# Mutating a nanobody against a DUF1653 domain-containing protein

Target, a DUF1653 domain-containing protein: MDDARIKAQKDAQGWASVMAGNVYRHFKGGLYVVQGVAVHSETAELLVIYTSKDDPRKMWARPLEMFVSSVDKKKYPRAKQKKRFEKVKAVRNE

Starting nanobody, numbered sequentially along the chain: QVQLQESGGGLVQAGGSLRLSCAASGNSDSLYLMGWYRQAPGKEREFVAAIDIYGSTGYADSVKGRFTISRDNAKNTVYLQMNSLKPEDTAVYYCASMLGSYWGQGTQVTVSS

Predicted complex (target, then binder):
Amino acid sequence: MDDARIKAQKDAQGWASVMAGNVYRHFKGGLYVVQGVAVHSETAELLVIYTSKDDPRKMWARPLEMFVSSVDKKKYPRAKQKKRFEKVKAVRNE
Amino acid sequence: QVQLQESGGGLVQAGGSLRLSCAASGNSDSLYLMGWYRQAPGKEREFVAAIDIYGSTGYADSVKGRFTISRDNAKNTVYLQMNSLKPEDTAVYYCASMLGSYWGQGTQVTVSS
């Protein structure tokens, strides 16, 4: 095995330490909360695990490379965001 | 593609400090998450610290409170401030882009007791 999976687990710790708990906006709209970074047990691929902000029961997984990637401007030339997911600043409570 | 150049390693007494630098170039997706790994003799490479393009940071438990990662996006440079160094911090420190996709040559940090 499993050197690839062992390395992937350590990499997932790094990504999760930066991403987990933060809110991100998808470029088509919608807010999501990253819950963590998982390792695909068969392929060792890193997957960002996230939920819809409005409904935490809606849980999604996306390959890490796709989560942090830029919007394809050829396909979406009018997109306002550069990244497919952009971190949202916390809104101050009063 | 991605170019990474570490500097700042050396020999230091326990309790001392060092600051590592990593000059980086590459496309924005590759530079989204930057960080440091280290490898001590006879051990596997381990995660130390990471920082994203938004300034959010993460640390391995073994270095929390002693090490600080920062970045200067205008210079594409990432820093690791290492304080309260211990002999067990002795390792080659590697700058990494995308946490393991791209690596620098490494810089030796040796902490003597």

All structures and binding outcomes here were computational predictions, and none was measured.

1. L33G/G58Y was predicted to be severely damaging relative to the starting design, the first parent. In the binder, Leu33 of CDR1 had rested against Trp15 and Val18 on a target helix, while Gly58 of CDR2 grazed target Ser17 and Val18. The mutant could not be placed reliably. Removing the leucine probably left a hydrophobic gap, and the tyrosine may have crowded the helix, but the two effects could not be separated.

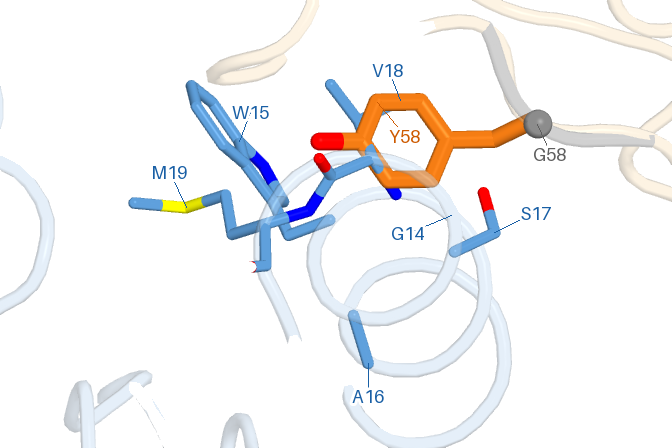
G58Y laid onto the parent's pose near target Ser17 and Val18, with the old side chain gray, the new one orange and target residues blue. Throughout, dashed lines are the polar contacts of just the one model drawn; the text goes by what most predictions agree on, which may be fewer bonds.

2. S56Y/M98I gave a poorer predicted binder. Binder Ser56 had hydrogen-bonded to target Lys87; the tyrosine instead lay against that lysine and bonded to the backbone of target Ala90. In CDR3, Met98 had touched target Trp15 and Val68, whereas isoleucine kept Trp15 and exchanged Val68 for Asp11. Setting a hydrocarbon beside a carboxylate may have been a poor trade, though either mutation could have been responsible.

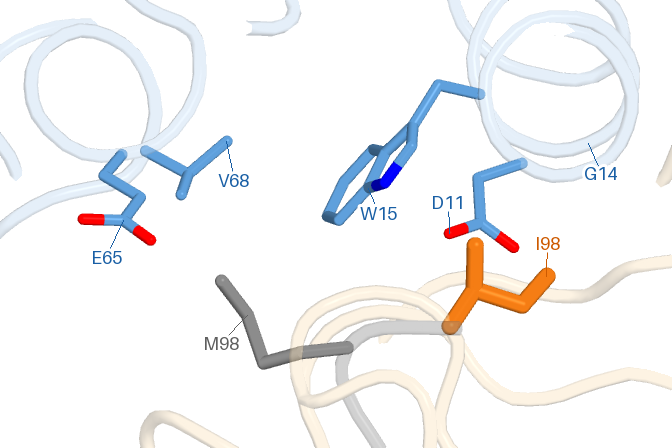
M98I with target Asp11, Trp15 and Val68.

3. D52T/M98F was predicted to be damaging. In CDR2, Thr52 preserved the contact with target Val18 but, being neutral, could not replace the aspartate's salt bridge to target Lys87. Binder Phe98 still met target Trp15 but no longer reached Val68. Each mutation thus gave up an interaction without finding a new partner.

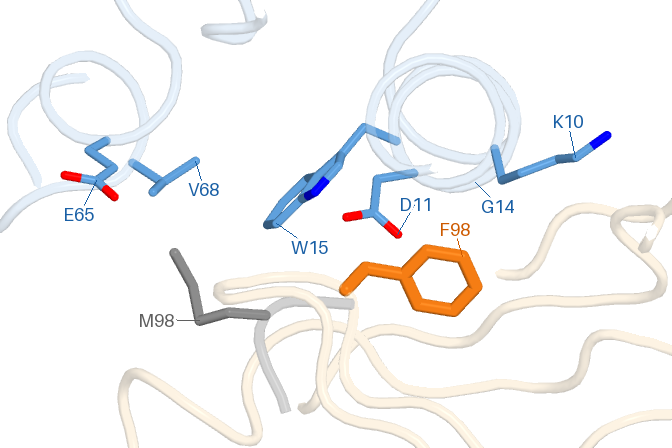
M98F with target Asp11, Trp15 and Val68.

4. D29V/A50L made a much poorer predicted binder, with no dependable binding mode. Binder Asp29 had gripped the target's loops, touching Ser69, hydrogen-bonding to the backbone and side chain of Ser70, and pairing with Lys83. A valine side chain offers none of that polar chemistry. Binder Ala50 had only brushed target Gly14 and Val18, and there may have been too little room for leucine.

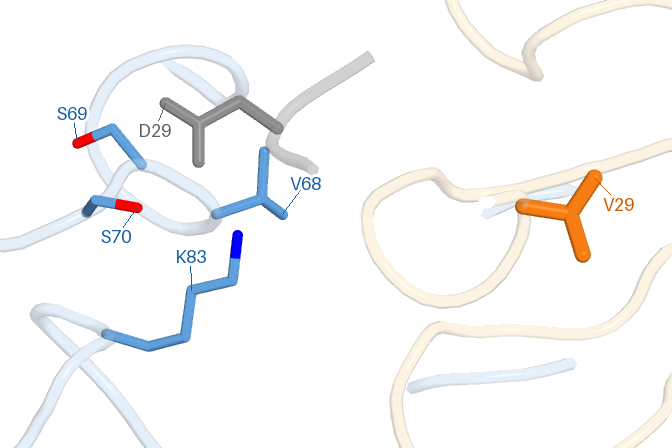
D29V laid onto the parent's pose, with target Ser69, Ser70 and Lys83.

5. D29G/Y32R was predicted to be highly damaging, and the modelled complex was too uncertain to interpret. Glycine removed the carboxylate of binder Asp29, while arginine replaced a CDR1 ring that had leaned on target Trp15 and Val68. Losing an acid and adding a base near target Lys83 would plausibly have compounded the loss of packing.

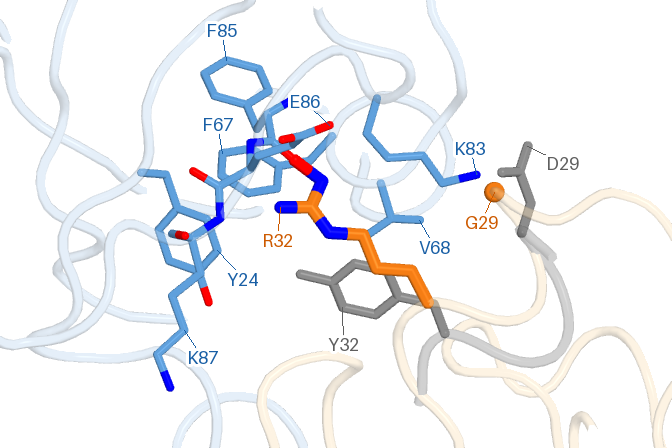
D29G/Y32R with target Tyr24, Val68, Lys83 and Phe85.

6. Y32F was predicted to be advantageous, and this design became the parent. The ring stayed against target Trp15 and Val68, so that packing did not need the hydroxyl. The gains appeared in CDR2: Ile53 reached target Lys83, Tyr54 hydrogen-bonded to the backbone of target Phe85, and Ser56 met target Val18. Binder Phe47 left target Gly14, and binder Asp52 lost its salt bridge to target Lys87. A small reseating of CDR2 may explain the net benefit.

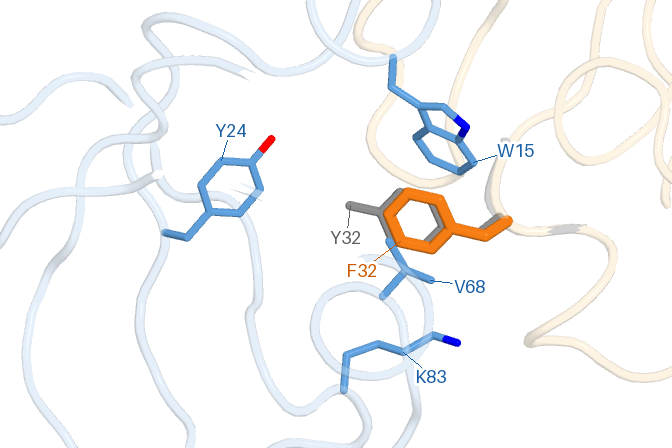
Y32F with target Trp15, Tyr24, Val68 and Lys83.

7. S56N yielded a poorer predicted binder than the Phe32 parent. The serine had touched target Val18 and hydrogen-bonded to Asn22 and Lys87. Asparagine retained the Val18 contact and the Lys87 bond, and also packed against the lysine, but lost Asn22. The longer amide perhaps fitted this arrangement of polar partners less well than a compact hydroxyl.

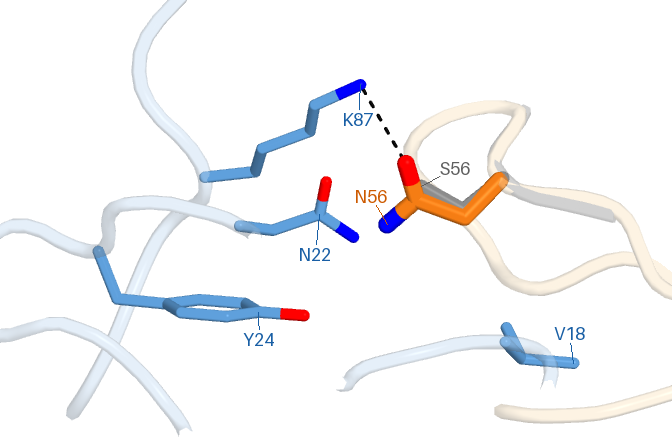
S56N with target Val18, Asn22 and Lys87.

8. S30R was predicted to be damaging. Neither serine nor arginine at this CDR1 position held a persistent contact with the target, and the only gain was some packing between binder Asp29 and target Ser70. The contacts did not explain the result.

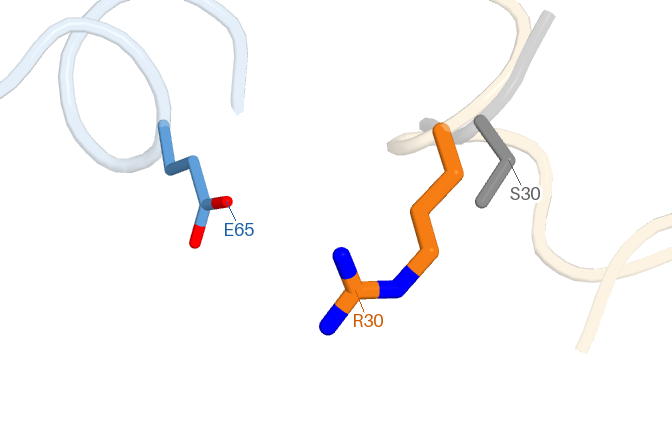
S30R with target Glu65.

9. D52E/L99I produced a much poorer predicted binder. Binder Glu52 touched target Val18, as the aspartate had. In CDR3, Leu99 had covered target Asp11, Gly14 and Trp15, while isoleucine sat against Trp15, Leu64 and Val68. Binder Phe47 regained target Gly14, but binder Tyr54 lost its backbone bond to target Phe85. These conservative changes in length and branching may have been enough to disturb how the loops sat together.

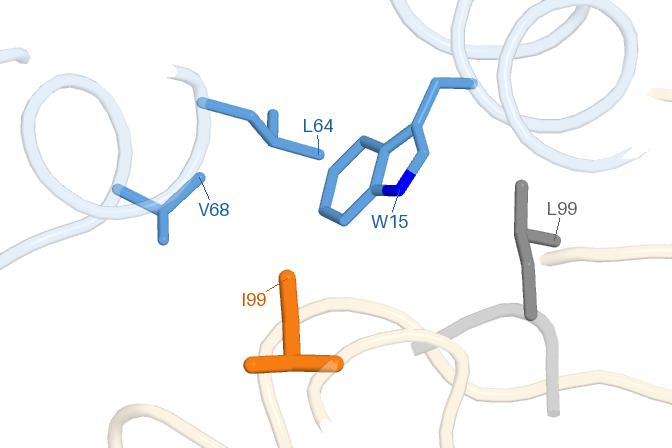
L99I with target Trp15, Leu64 and Val68, the parent laid onto the new pose.

10. F32Y/M98G was predicted to be damaging. Glycine abolished the contact of binder Met98 with target Trp15, and the restored Tyr32 touched target Val68 but not the tryptophan. The binder shifted, losing the CDR2 contacts gained in design 6, although its Asp52 again paired with target Lys87 and its Phe47 and Leu99 picked up packing. Uncovering Trp15 was a likely cost.

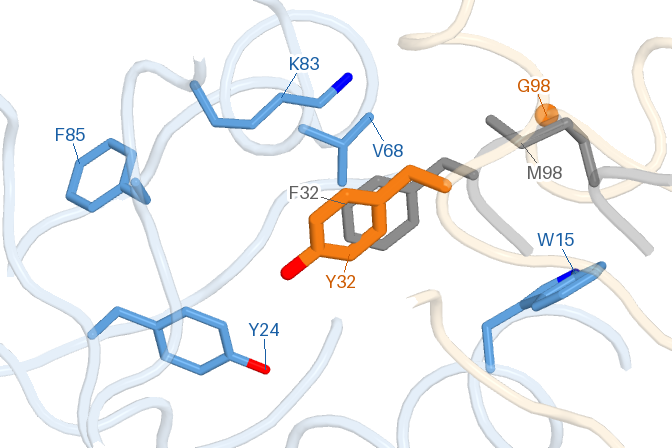
F32Y/M98G with target Trp15, Val68 and Lys83.

11. L33T/Y54D gave a far poorer predicted binder that had no reliable orientation on the target. Threonine put a shorter, polar side chain where binder Leu33 had covered target Trp15 and Val18. Binder Tyr54 had lain along a target strand, against Glu86 and Lys87, while bonding to the Phe85 backbone. Aspartate lacked that reach and might have been repelled by Glu86. Either mutation could have sufficed.

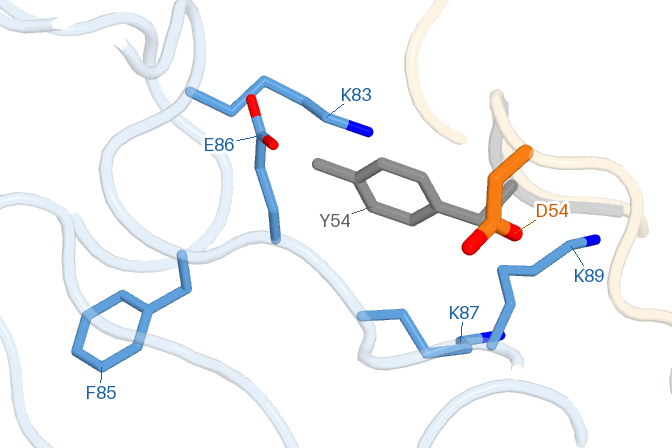
Y54D with target Phe85, Glu86 and Lys87.

12. Y54W/G58L was predicted to be severely damaging, and no convincing complex emerged. Tryptophan kept binder position 54 aromatic but lacked the hydroxyl that presumably bonded to the target's Phe85 backbone. Leucine at binder position 58 brought nonpolar bulk close to target Ser17 and Val18. A poor steric fit was possible at either site.

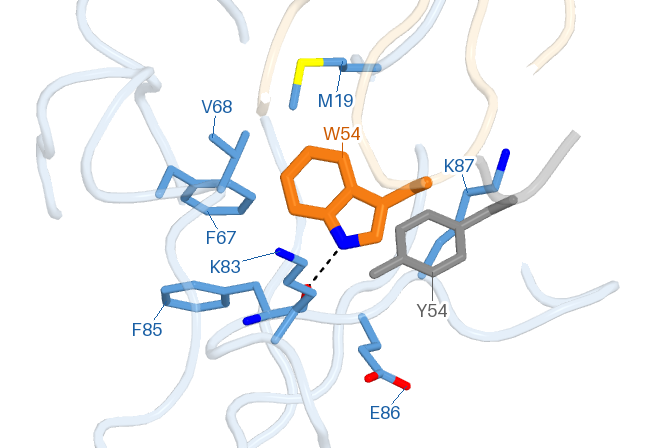
Y54W with target Lys83, Phe85, Glu86 and Lys87.

13. L33K, on its own, made a much poorer predicted binder. With the leucine gone from target Trp15 and Val18, the nanobody could no longer be positioned with confidence. Lysine would have had to bury a charge against those hydrophobic side chains or swing away and leave them uncovered. This was the most direct evidence that binder Leu33 mattered.

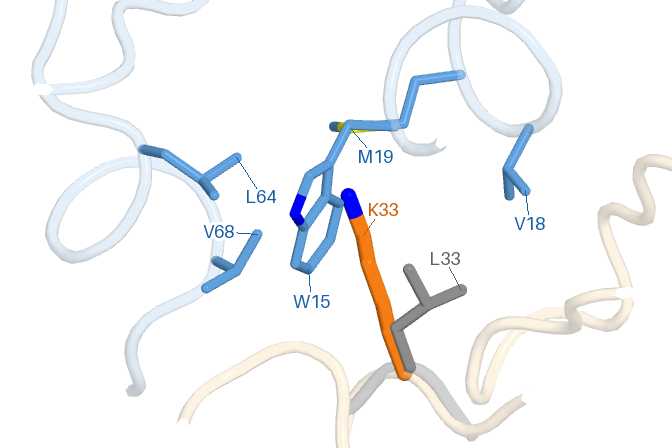
L33K laid onto the parent's pose, with target Trp15, Val18 and Met19.

14. S30R/G58N was predicted to be advantageous, and both mutations joined Phe32 in the new parent. Where glycine had scarcely reached the helix, binder Asn58 packed against target Ser17 and hydrogen-bonded to it. Binder Arg30 now formed a salt bridge with target Glu65. In CDR3, Leu99 traded target Asp11 and Gly14 for Glu65, and Ser101 bonded to target Lys7, while in CDR2 Ser56 lost target Asn22. Since S30R alone had been unfavorable in the same parent, Asn58 made the difference, perhaps by seating the binder so that the arginine could reach its partner. Asn58 was not tried without Arg30.

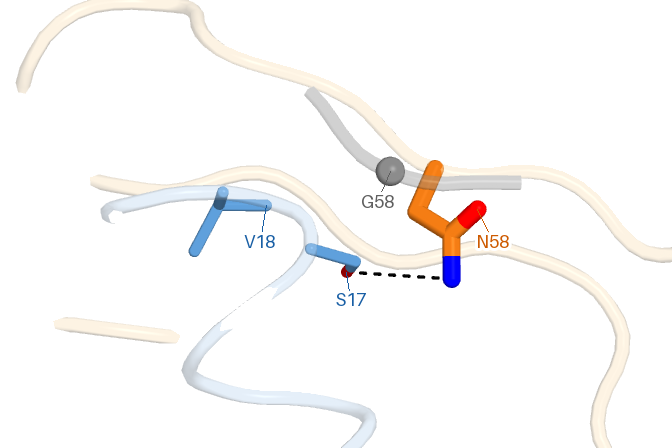
G58N with target Ser17 and Val18.

15. S56N was predicted to be tolerated in this parent, but offered no advantage and was not kept. The asparagine stayed against target Val18 and bonded to its backbone, replacing the serine's bond to target Lys87. Binder Tyr54 switched its backbone partner from target Phe85 to Lys87, and binder Ile53 left target Lys83. The contrast with design 7 may have arisen because this parent had no bond to target Asn22 to lose.

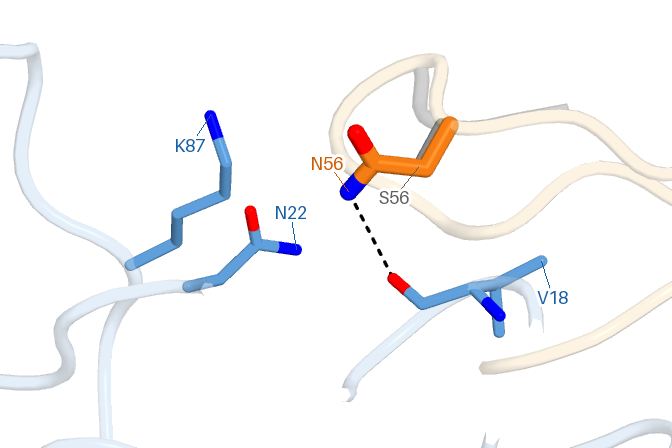
S56N with target Val18, Asn22 and Lys87.

16. S28Q/F32Y gave a better predicted binder and was carried forward. Binder Ser28 had skimmed target Ser70 and Lys83, whereas glutamine made no lasting contact. Tyr32 met target Trp15, Val68 and Lys83 just as phenylalanine had. The visible gain was the return of the salt bridge from binder Asp52 to target Lys87, which had also accompanied Tyr32 at the start and in design 10. Neither mutation could be credited alone, and given design 6, the preferred ring may have depended on the surrounding sequence.

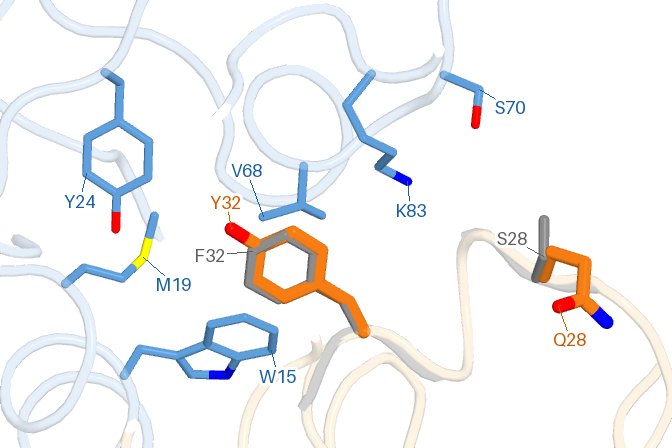
S28Q/F32Y with target Trp15, Val68, Ser70 and Lys83.

17. L33V/T57P was predicted to be highly damaging. The shorter Val33 reached target Trp15 but not Val18, and Pro57 lost the threonine's glancing contact with that same valine. Binder Asp52 and Ser56 also came away from Val18, and binder Arg30 parted from target Glu65, although Leu99 in CDR3 regained target Gly14. Exposure of Val18 was a plausible cause, whether through the shortened side chain or a proline-induced distortion of CDR2.

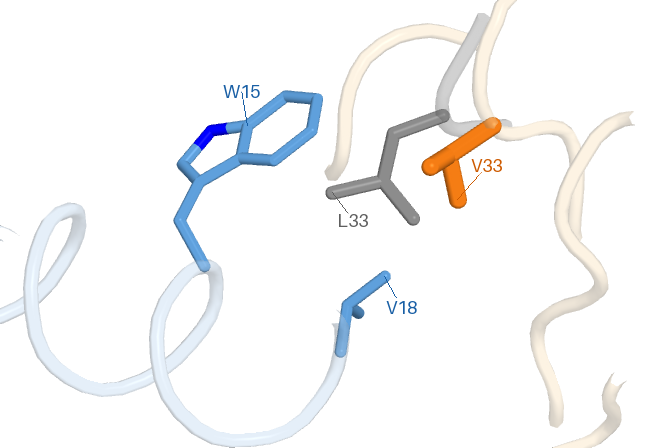
L33V with target Trp15 and Val18.

18. S56N/M98F was predicted to be roughly neutral, so the parent was retained. Binder Asn56 kept the serine's contacts with target Val18 and Lys87 and added a hydrogen bond to the Val18 backbone. Binder Phe98 only grazed target Trp15, where methionine had packed, and binder Asp52 lost its salt bridge. The gain and losses may have cancelled.

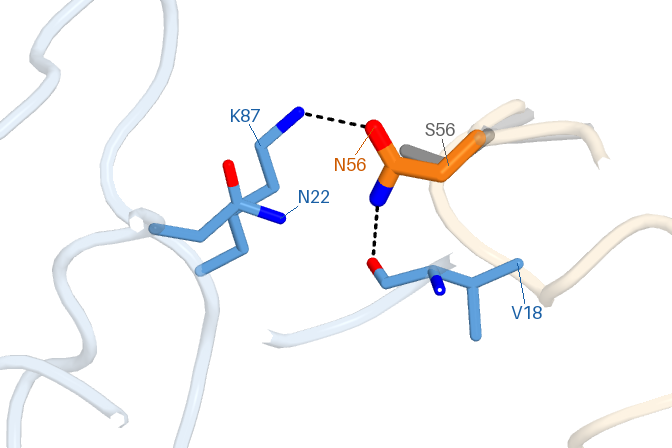
S56N with target Val18, Asn22 and Lys87.

19. Y54K/S101D resulted in a far poorer predicted binder, without a trustworthy binding mode. Lysine removed the binder's ring from the target strand at Phe85 to Lys87 and brought a positive charge near target Lys83 and Lys87. Binder Ser101 had been only marginally in contact with target Lys7. An aspartate there might have attracted that lysine, so the loss of Tyr54 was the likelier cause, though it was not isolated.

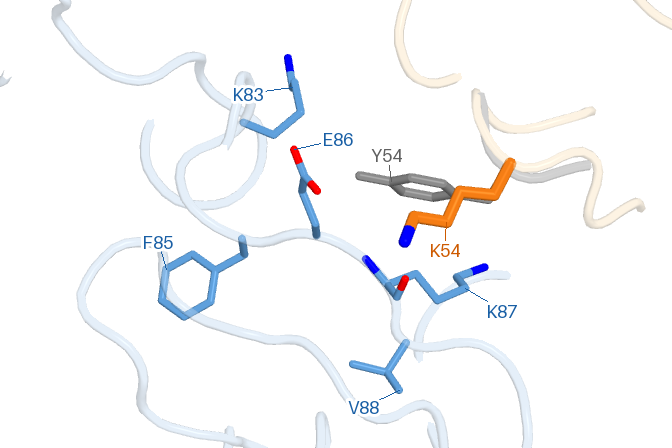
Y54K laid onto the parent's pose, with target Lys83, Phe85, Glu86 and Lys87.

The best overall was design 16, a far better predicted binder than the start, with a confidently modelled interface. It carried S28Q/S30R/G58N, position 32 having returned to tyrosine.

Final nanobody: QVQLQESGGGLVQAGGSLRLSCAASGNQDRLYLMGWYRQAPGKEREFVAAIDIYGSTNYADSVKGRFTISRDNAKNTVYLQMNSLKPEDTAVYYCASMLGSYWGQGTQVTVSS

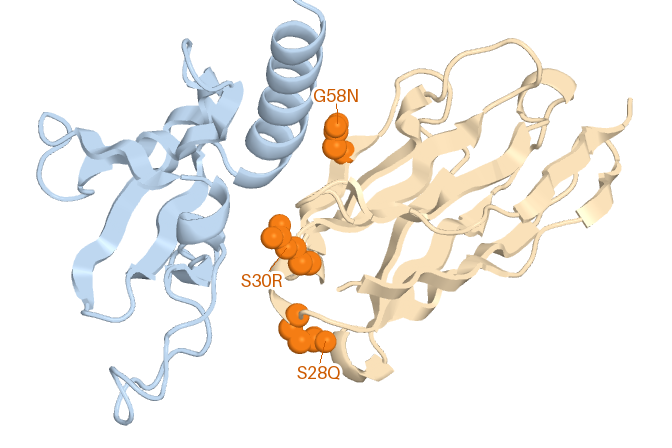
The final complex, with the target pale blue, the binder pale orange and side chains that differ from the start as orange spheres.

The predictions favored a binder that covered the target's hydrophobic patch of Trp15, Val18 and Val68. That meant leucine at binder position 33, tyrosine or phenylalanine at 32, and Met98 and Leu99 against the tryptophan. Every design that replaced Leu33 fared much worse, although only lysine was tried alone.

Around this patch, the predictions favored matched polar groups. Binder Asp29 engaged target Ser70 and Lys83, and binder Tyr54 lay along the target strand and bonded to the Phe85 backbone. Binder Asn58, facing target Ser17, was favorable in combination with Arg30, facing target Glu65. The salt bridge from binder Asp52 to target Lys87 was present in the best design but was dispensable in others. Serine suited binder position 56, where asparagine was at best neutral.

The changes to avoid, by these predictions, were charge or a shorter side chain at binder position 33 and, on the evidence of paired mutations only, replacement of Asp29 or Tyr54, arginine at 32, bulky hydrophobic residues at 50 or 58, proline at 57 and glycine at 98. Even the conservative pair D52E/L99I was strongly disfavored, suggesting that this surface called for a particular side-chain shape as well as suitable chemistry.